Designing a minibinder against a bacterial DUF6504 domain-containing protein

Target sequence: MLKKKMQVYSEKIEVTTEGEPLRPTSFTWREQNFKIERILRSWQDWKFPAGAPHRKTWRLRRHRTYFVVEATDGRTFEIYMDRKPPEPTWILYRELGN

Starting binder: LLEFLRRRFGNIFTDDELREMARLVDALDDPEAHERFREIVERRFPDPQDAMQFWEKFPDAMEEYEEEEAARQ

Predicted structure:
Amino acid sequence: MLKKKMQVYSEKIEVTTEGEPLRPTSFTWREQNFKIERILRSWQDWKFPAGAPHRKTWRLRRHRTYFVVEATDGRTFEIYMDRKPPEPTWILYRELGN
Amino acid sequence: LLEFLRRRFGNIFTDDELREMARLVDALDDPEAHERFREIVERRFPDPQDAMQFWEKFPDAMEEYEEEEAARQ
């Protein structure tokens, strides 16, 4: 049973990546830099956003890649990369409790 | 859709996998169908970094397919 309160932020962050395909290695959130020690999970979100037109095409779907990351300080975050903008944008969706 | 997937990804997946993927694409709003689709991909790319390449390409491929189909009307 998940007992910890989850903190939802949905804030744009700056992420440093390396490799191919890109993996996040650090991010800056509220002027604090977090180094990522490991990626615990990743997955895709291709759902239609709320309020999408009834026409069901792939152009209308989300193109998000989520990562659950553990920072070197032990905190765990759920971040995602959104590829819909011409330049990929990173969001810190929430902090996960432990 | 299957013929498109054969052209684009037939060197990666078996034909049975491609047929199942084609059926699942129409149902991806269903969480079970999405999970099954992910299982097929992860079977072929057990290393998550390798699978990520596919995940990044697939939406673009589907947009190409839909553009081809619109042109073929």
């Amino acid at each position: 049973m998940l007992k910890k309160k989850m903190q939802v932020y949905s804030e744009k962050i700056e992420v440093t990546t390396e490799g191919e395909p890109l993996r996040p290695t650090s991010f800056t959130w509220r002027e604090q830099n977090f180094k990522i020690e490991r990626i615990l999970r990743s997955w895709q979100d291709w759902k239609f956003p709320a309020g999408a037109p009834h026409r069901k095409t792939w152009r209308l779907r989300r193109h998000r890649t989520y990562f659950v990351v553990e920072a070197t300080d032990g905190r765990t975050f759920e971040i995602y990369m959104d590829r819909k903008p011409p330049e990929p944008t990173w969001i810190l969706y929430r902090e996960l409790g432990n | 859709l299957l013929e498109f997937l054969r052209r684009r990804f037939g060197n990666i997946f078996t034909d049975d996998e491609l047929r199942e993927m084609a059926r699942l694409v129409d149902a991806l709003d269903d969480p079970e169908a999405h999970e099954r689709f992910r299982e097929i991909v992860e079977r072929r790319f057990p290393d998550p970094q390798d699978a990520m390449q596919f995940w990044e390409k697939f939406p673009d491929a589907m947009e190409e397919y839909e553009e081809e189909e619109a042109a073929r009307q």

Every structure and binding outcome described here comes from computational prediction, not measurement.

Problem. The binder's Gln49, in helix 4, lies against the target's Pro21 and Arg23. What does Q49D do?

Solution. Predicted binding is about the same, so the starting binder remains the working design. Asp49 keeps Pro21 and forms a salt bridge with Arg23, whose benefit may be offset by the cost of shedding water.

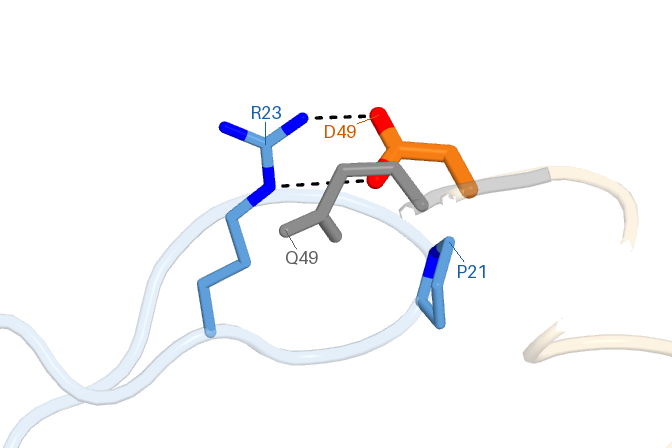
Q49D beside Pro21 and Arg23, with the old side chain gray, the new one orange and target residues blue. Dashes in these pictures mark polar contacts in a single prediction; a bond that most other predictions lack is treated as absent in the text.

Problem. Pro59, in helix 4, nestles against the target's Trp46, Trp58 and His63. How does P59Q fare?

Solution. The variant underperforms in silico and is dropped. The model cannot place it reliably, but proline's compact, nonpolar ring plausibly suits these aromatics better than a flexible amide.

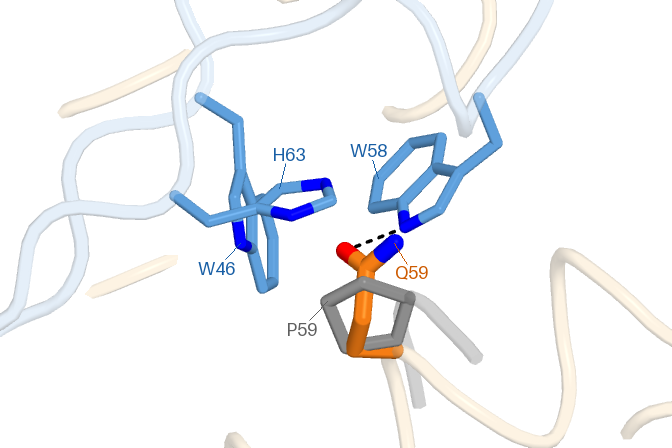
P59Q with target Trp46, Trp58 and His63.

Problem. The binder's Leu28 and Phe58 touch the target's Trp46 and Trp58, Met52 touches Pro21, Thr65 and Phe67, and Glu56 pairs with Arg83. What follows from L28S+M52R+E56A+F58H?

Solution. Predicted binding is weaker, and the working design stands. The docking is uncertain. Making three hydrophobic contact residues polar probably hurts, though no mutation can be singled out.

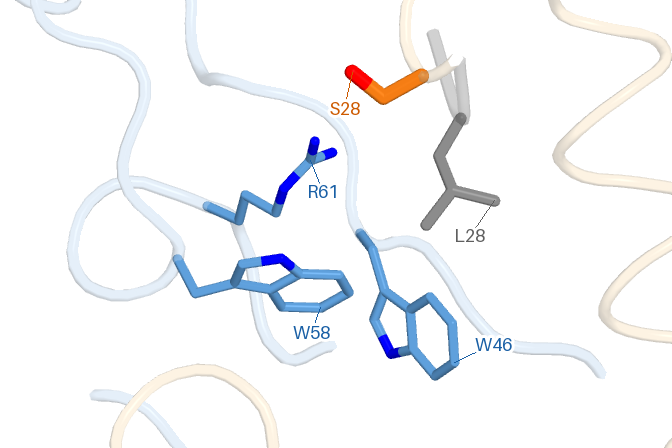
L28S laid onto the earlier pose, with target Trp46, Trp58 and Arg61.

Problem. Met52, in helix 4, rests on the target's Pro21, Thr65 and Phe67. What about M52L alone?

Solution. This variant is predicted to bind far more tightly and becomes the working design. Leu52 keeps Pro21 and Phe67, and its branched, less flexible side chain may seat the helix better. Elsewhere, the binder's Glu42 pairs with target Arg41 and Pro48 meets Ile39, although His34 leaves Trp46 and Arg38 nears the like-charged Arg41.

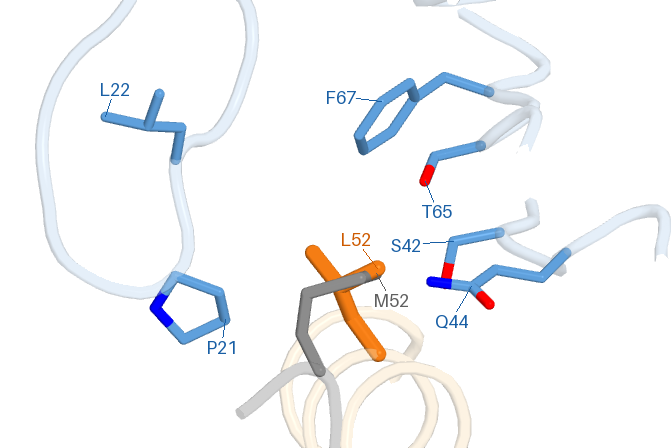
M52L among target residues including Pro21, Thr65 and Phe67.

Problem. The binder's Gln49 now hydrogen-bonds to the backbone of target Pro21 and touches Arg23, while Glu67 pairs with Arg59. How does Q49M+E67D compare?

Solution. It outperforms in silico, and both mutations are kept. Met49 lies against Pro21 and Arg23, and Asp67 preserves the salt bridge. Methionine may suit the proline ring and arginine's nonpolar stem, but its share of the gain is unknown.

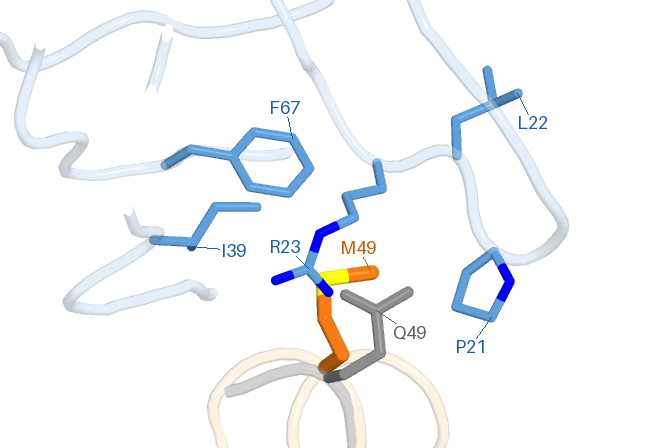
Q49M with target residues including Pro21 and Arg23.

Problem. Glu66, in helix 4, touches the target's Thr57 and Trp58 and hydrogen-bonds to the Trp58 backbone. What does E66W do?

Solution. The variant is less likely to bind, by the model, and is discarded. Trp66 only grazes the target's Lys56 and Trp58, and the binder's Asp29 loses its salt bridge to Arg61. The bulky ring probably cannot replace the carboxylate as a hydrogen-bond acceptor, even though the binder's Glu63 takes up a bond to that backbone.

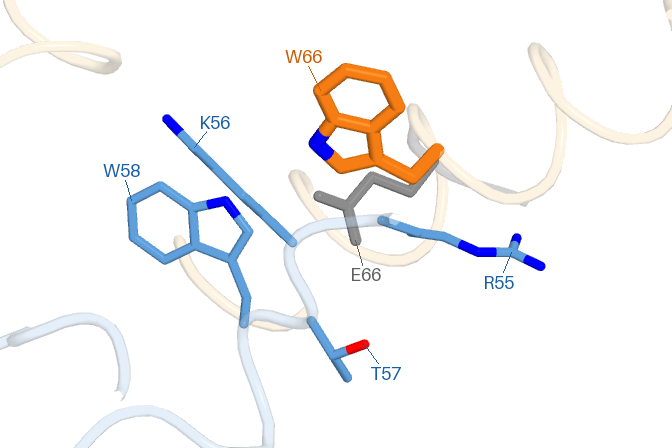
E66W beside target Arg55, Lys56, Thr57 and Trp58.

Problem. The binder's Glu17 has no lasting target contact. Trp55 bonds to the target's Ser42 backbone and touches Trp43, Gln44 and Trp46; Glu56 skims Pro21, Gln44 and Arg83; Glu63 touches Trp58 and pairs with Arg59. What of E17D+W55Q+E56L+E63I?

Solution. Predicted binding is stronger, and all four enter the working design. Leu56 lies on the target's Met81 and Arg83, with a backbone hydrogen bond to the latter, and the binder's Asp60 gains a salt bridge to Arg83. Ile63 covers Trp58 and Arg59, Gln55 keeps only Gln44, and Asp17 stays clear. Added nonpolar packing may explain the gain, but no mutation is isolated.

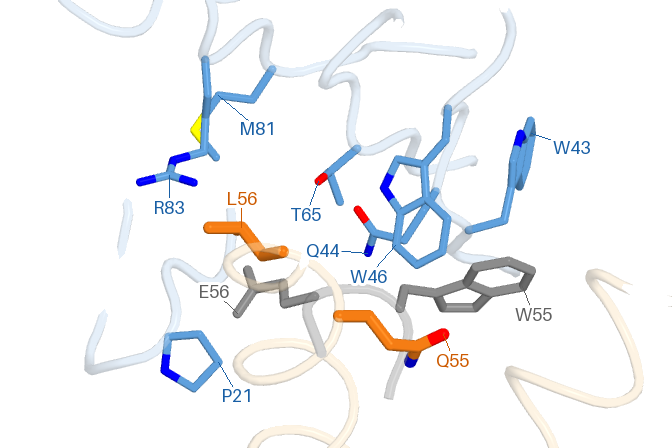
W55Q+E56L with target residues including Gln44, Trp46, Met81 and Arg83.

Problem. Arg38, in helix 3, hydrogen-bonds to the backbone of target Ser42. How does R38N fare?

Solution. It is predicted to bind more weakly, so Arg38 stays. Asn38 holds no lasting contact, probably because it is too short, and the binder's His34 loses target Gln44.

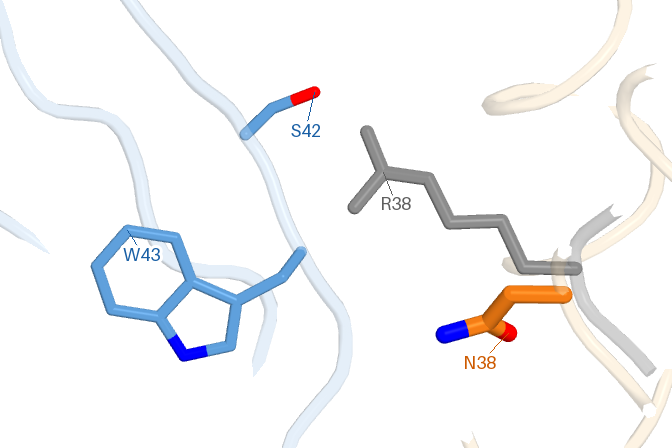
R38N near target Ser42 and Trp43.

Problem. In helix 4, Met49 touches the target's Pro21 and Arg23, Leu52 touches Ser42 and Phe67, Leu56 touches Met81 and Arg83, and Asp67 pairs with Arg59. What does M49E+L52F+L56R+D67E do?

Solution. It underperforms badly in silico and is dropped. Glu49 pairs with Arg23 but leaves Pro21, Phe52 adds Thr65, and Glu67 keeps its salt bridge. Arg56 retains leucine's contacts but puts positive charge beside Arg83. Repulsion there and crowding at position 52 are plausible causes, neither tested alone.

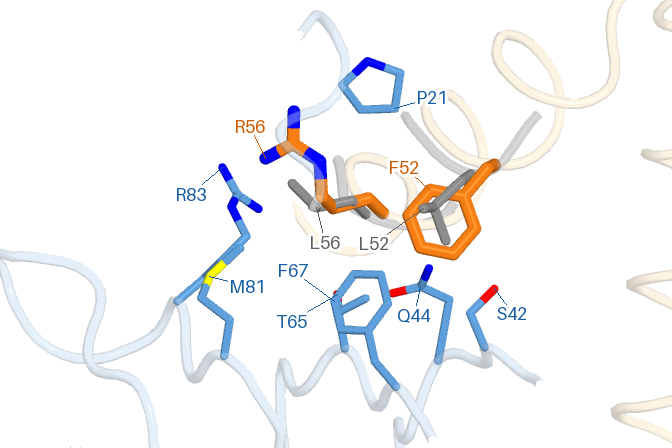
L52F+L56R with target residues including Ser42, Phe67, Met81 and Arg83.

Problem. Asp60, in helix 4, forms a salt bridge with the target's Arg83. What happens with D60L?

Solution. Predicted binding is weaker, and Asp60 is retained. Leu60 merely brushes Arg83, and the binder's Leu56 loses its backbone hydrogen bond there. The acid probably holds that arginine in place.

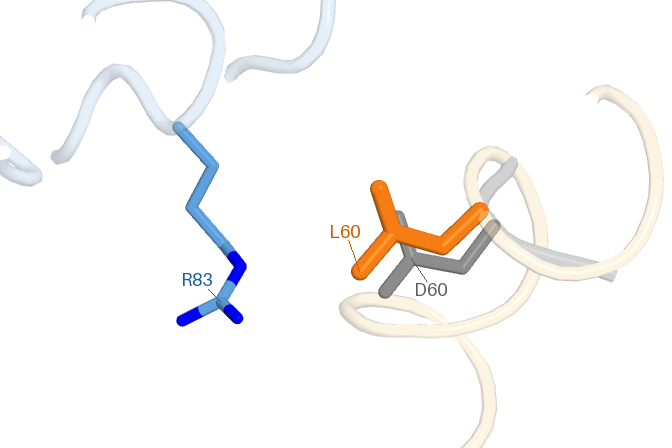
D60L beside target Arg83.

Problem. Asp26, in helix 2, has no lasting target contact, while His34, in helix 3, rests on the target's Gln44 and Trp46. How does D26P+H34K compare?

Solution. The model finds little difference, and neither mutation is kept. Pro26 stays clear of the target. Lys34 trades histidine's packing for a hydrogen bond to the Gln44 backbone, perhaps an even exchange.

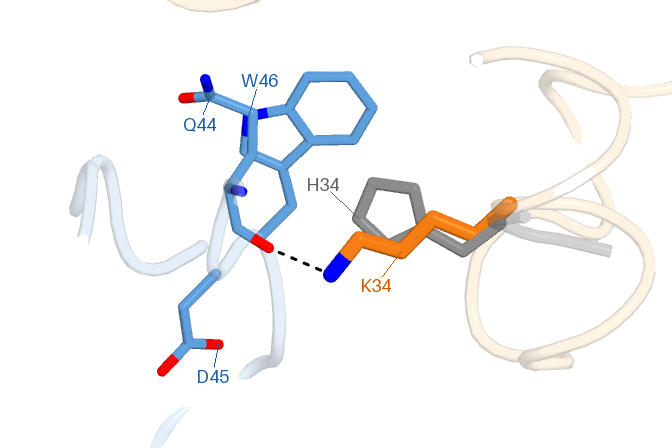
H34K with target Gln44, Asp45 and Trp46.

Problem. Pro31, in helix 3, makes no persistent contact with the target. What does P31S do?

Solution. The variant is less likely to bind, by the model, and is set aside. Ser31 also stays clear, and the binder's Asp29 gains target Phe48, so the contacts offer no explanation. Proline's rigidity may help shape the binder here.

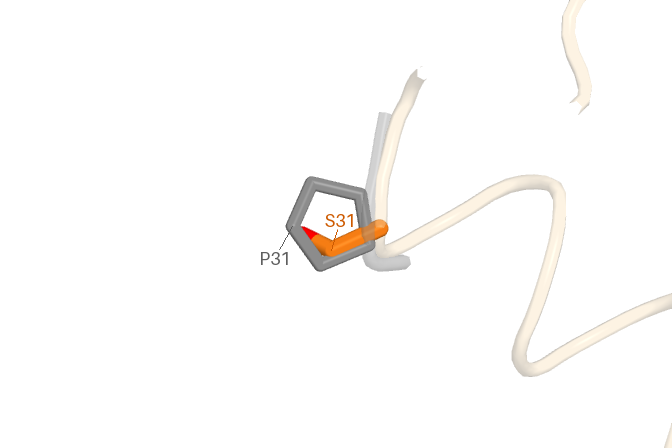
P31S, with no target residue close enough to draw.

Problem. The binder's Arg38 bonds to the target's Ser42 backbone, Gln53 touches Pro21, Asp60 pairs with Arg83, and Glu66 holds Thr57 and Trp58. What follows from R38P+Q53E+D60E+E66N?

Solution. Predicted binding is far weaker, so the working design stands. The binder shifts: Pro38 meets target Trp43, Glu53 keeps Pro21, Glu60 only grazes Arg62, and Asn66 scarcely reaches Trp58. Losing three polar links together probably matters, and proline may also distort helix 3.

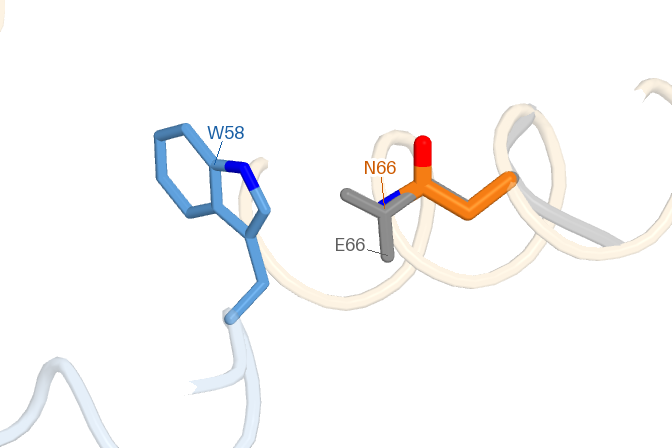
E66N beside target Trp58, with the old binder laid onto the new pose.

Problem. The binder's His34 touches target Gln44 and Trp46, and Arg38 bonds to the Ser42 backbone. How does H34K+R38N fare?

Solution. It underperforms in silico and is dropped. Lys34 bonds to the Gln44 backbone and keeps Trp46, but Asn38 again lacks a partner. Since R38N alone also lowered predicted binding, it is the likelier cause.

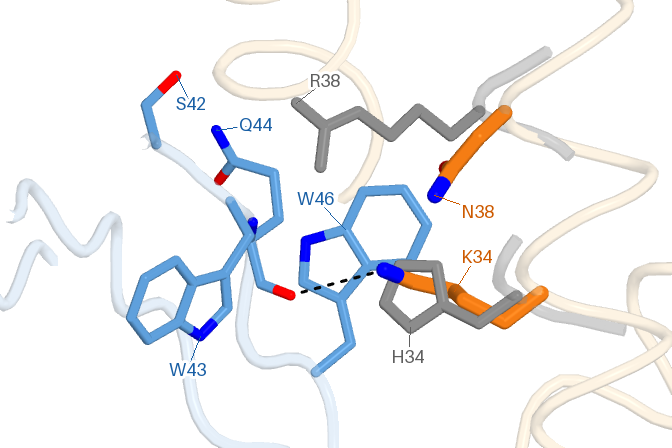
H34K+R38N with target Ser42, Trp43, Gln44 and Trp46.

Problem. Val25, in helix 2, lightly touches the target's Trp58 and Arg61, and His34 rests on Gln44 and Trp46. What does V25A+H34K do?

Solution. This variant is predicted to bind more weakly and is not kept. Ala25 still skims the same residues, while Lys34 only brushes Asp45 and Trp46, without its hydrogen bond. H34K was tolerated alongside D26P, so valine may provide support that alanine cannot, though V25A is not tested alone.

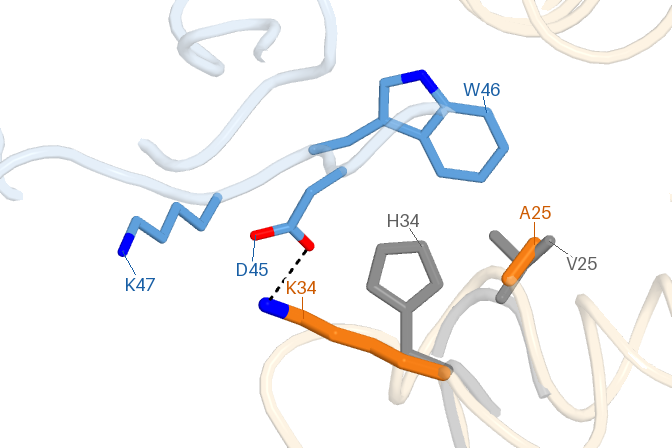
H34K from V25A+H34K near target Asp45, Trp46 and Lys47, with the old binder laid onto the new pose.

Problem. The binder's Leu28 and Phe58 lie on target Trp46 and Trp58, Asp29 pairs with Arg61, and His34 touches Gln44 and Trp46. What of L28V+D29E+H34Q+F58L?

Solution. By the model it is far less likely to bind, and it is discarded. Val28 keeps both tryptophans, but Leu58 loses Trp58. Glu29 moves to target Phe48 and Lys56, Gln34 makes only glancing contacts, and the binder's Leu56 leaves Met81 and Arg83. Smaller side chains on the tryptophans may loosen the whole interface, but the mutations cannot be separated.

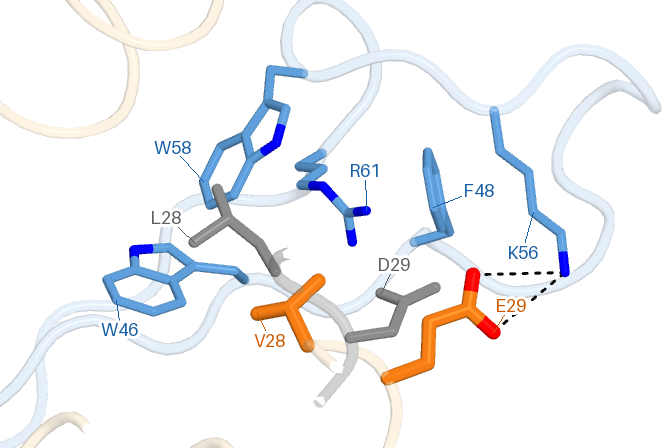
L28V+D29E with target Trp46, Phe48, Lys56, Trp58 and Arg61.

The best design carries E17D+Q49M+M52L+W55Q+E56L+E63I+E67D. It is predicted to bind far more tightly than the starting binder, and its interface is modelled with confidence.

Final binder: LLEFLRRRFGNIFTDDDLREMARLVDALDDPEAHERFREIVERRFPDPMDALQFQLKFPDAMIEYEDEEAARQ

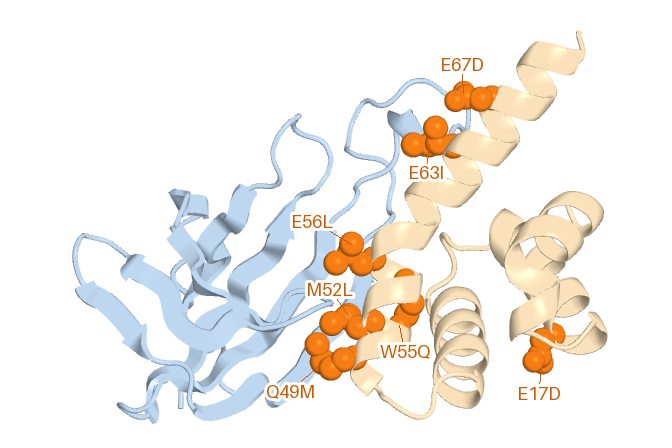
The final complex, with the target pale blue, the binder pale orange and changed side chains as orange spheres.

The predictions favor nonpolar cover for the target's Trp46 and Trp58, supplied by the binder's Leu28, Phe37, Phe58, Pro59, Met62 and Ile63. Along the neighboring surface they favor medium-sized hydrophobic side chains: most clearly Leu52 on target Phe67 and, with less direct evidence, Met49 on Pro21 and Leu56 on Met81.

Around that packing, they favor Asp60 paired with target Arg83, the long Arg38 reaching the Ser42 backbone, and Glu66 bonding to the Trp58 backbone. The binder's Asp29 and Asp67 add salt bridges to Arg61 and Arg59, and Pro31 is preferred despite making no lasting contact. The predictions argue against removing those polar links, against smaller or polar side chains at the tryptophans and, more tentatively, against extra bulk at binder position 52 or positive charge beside target Arg83.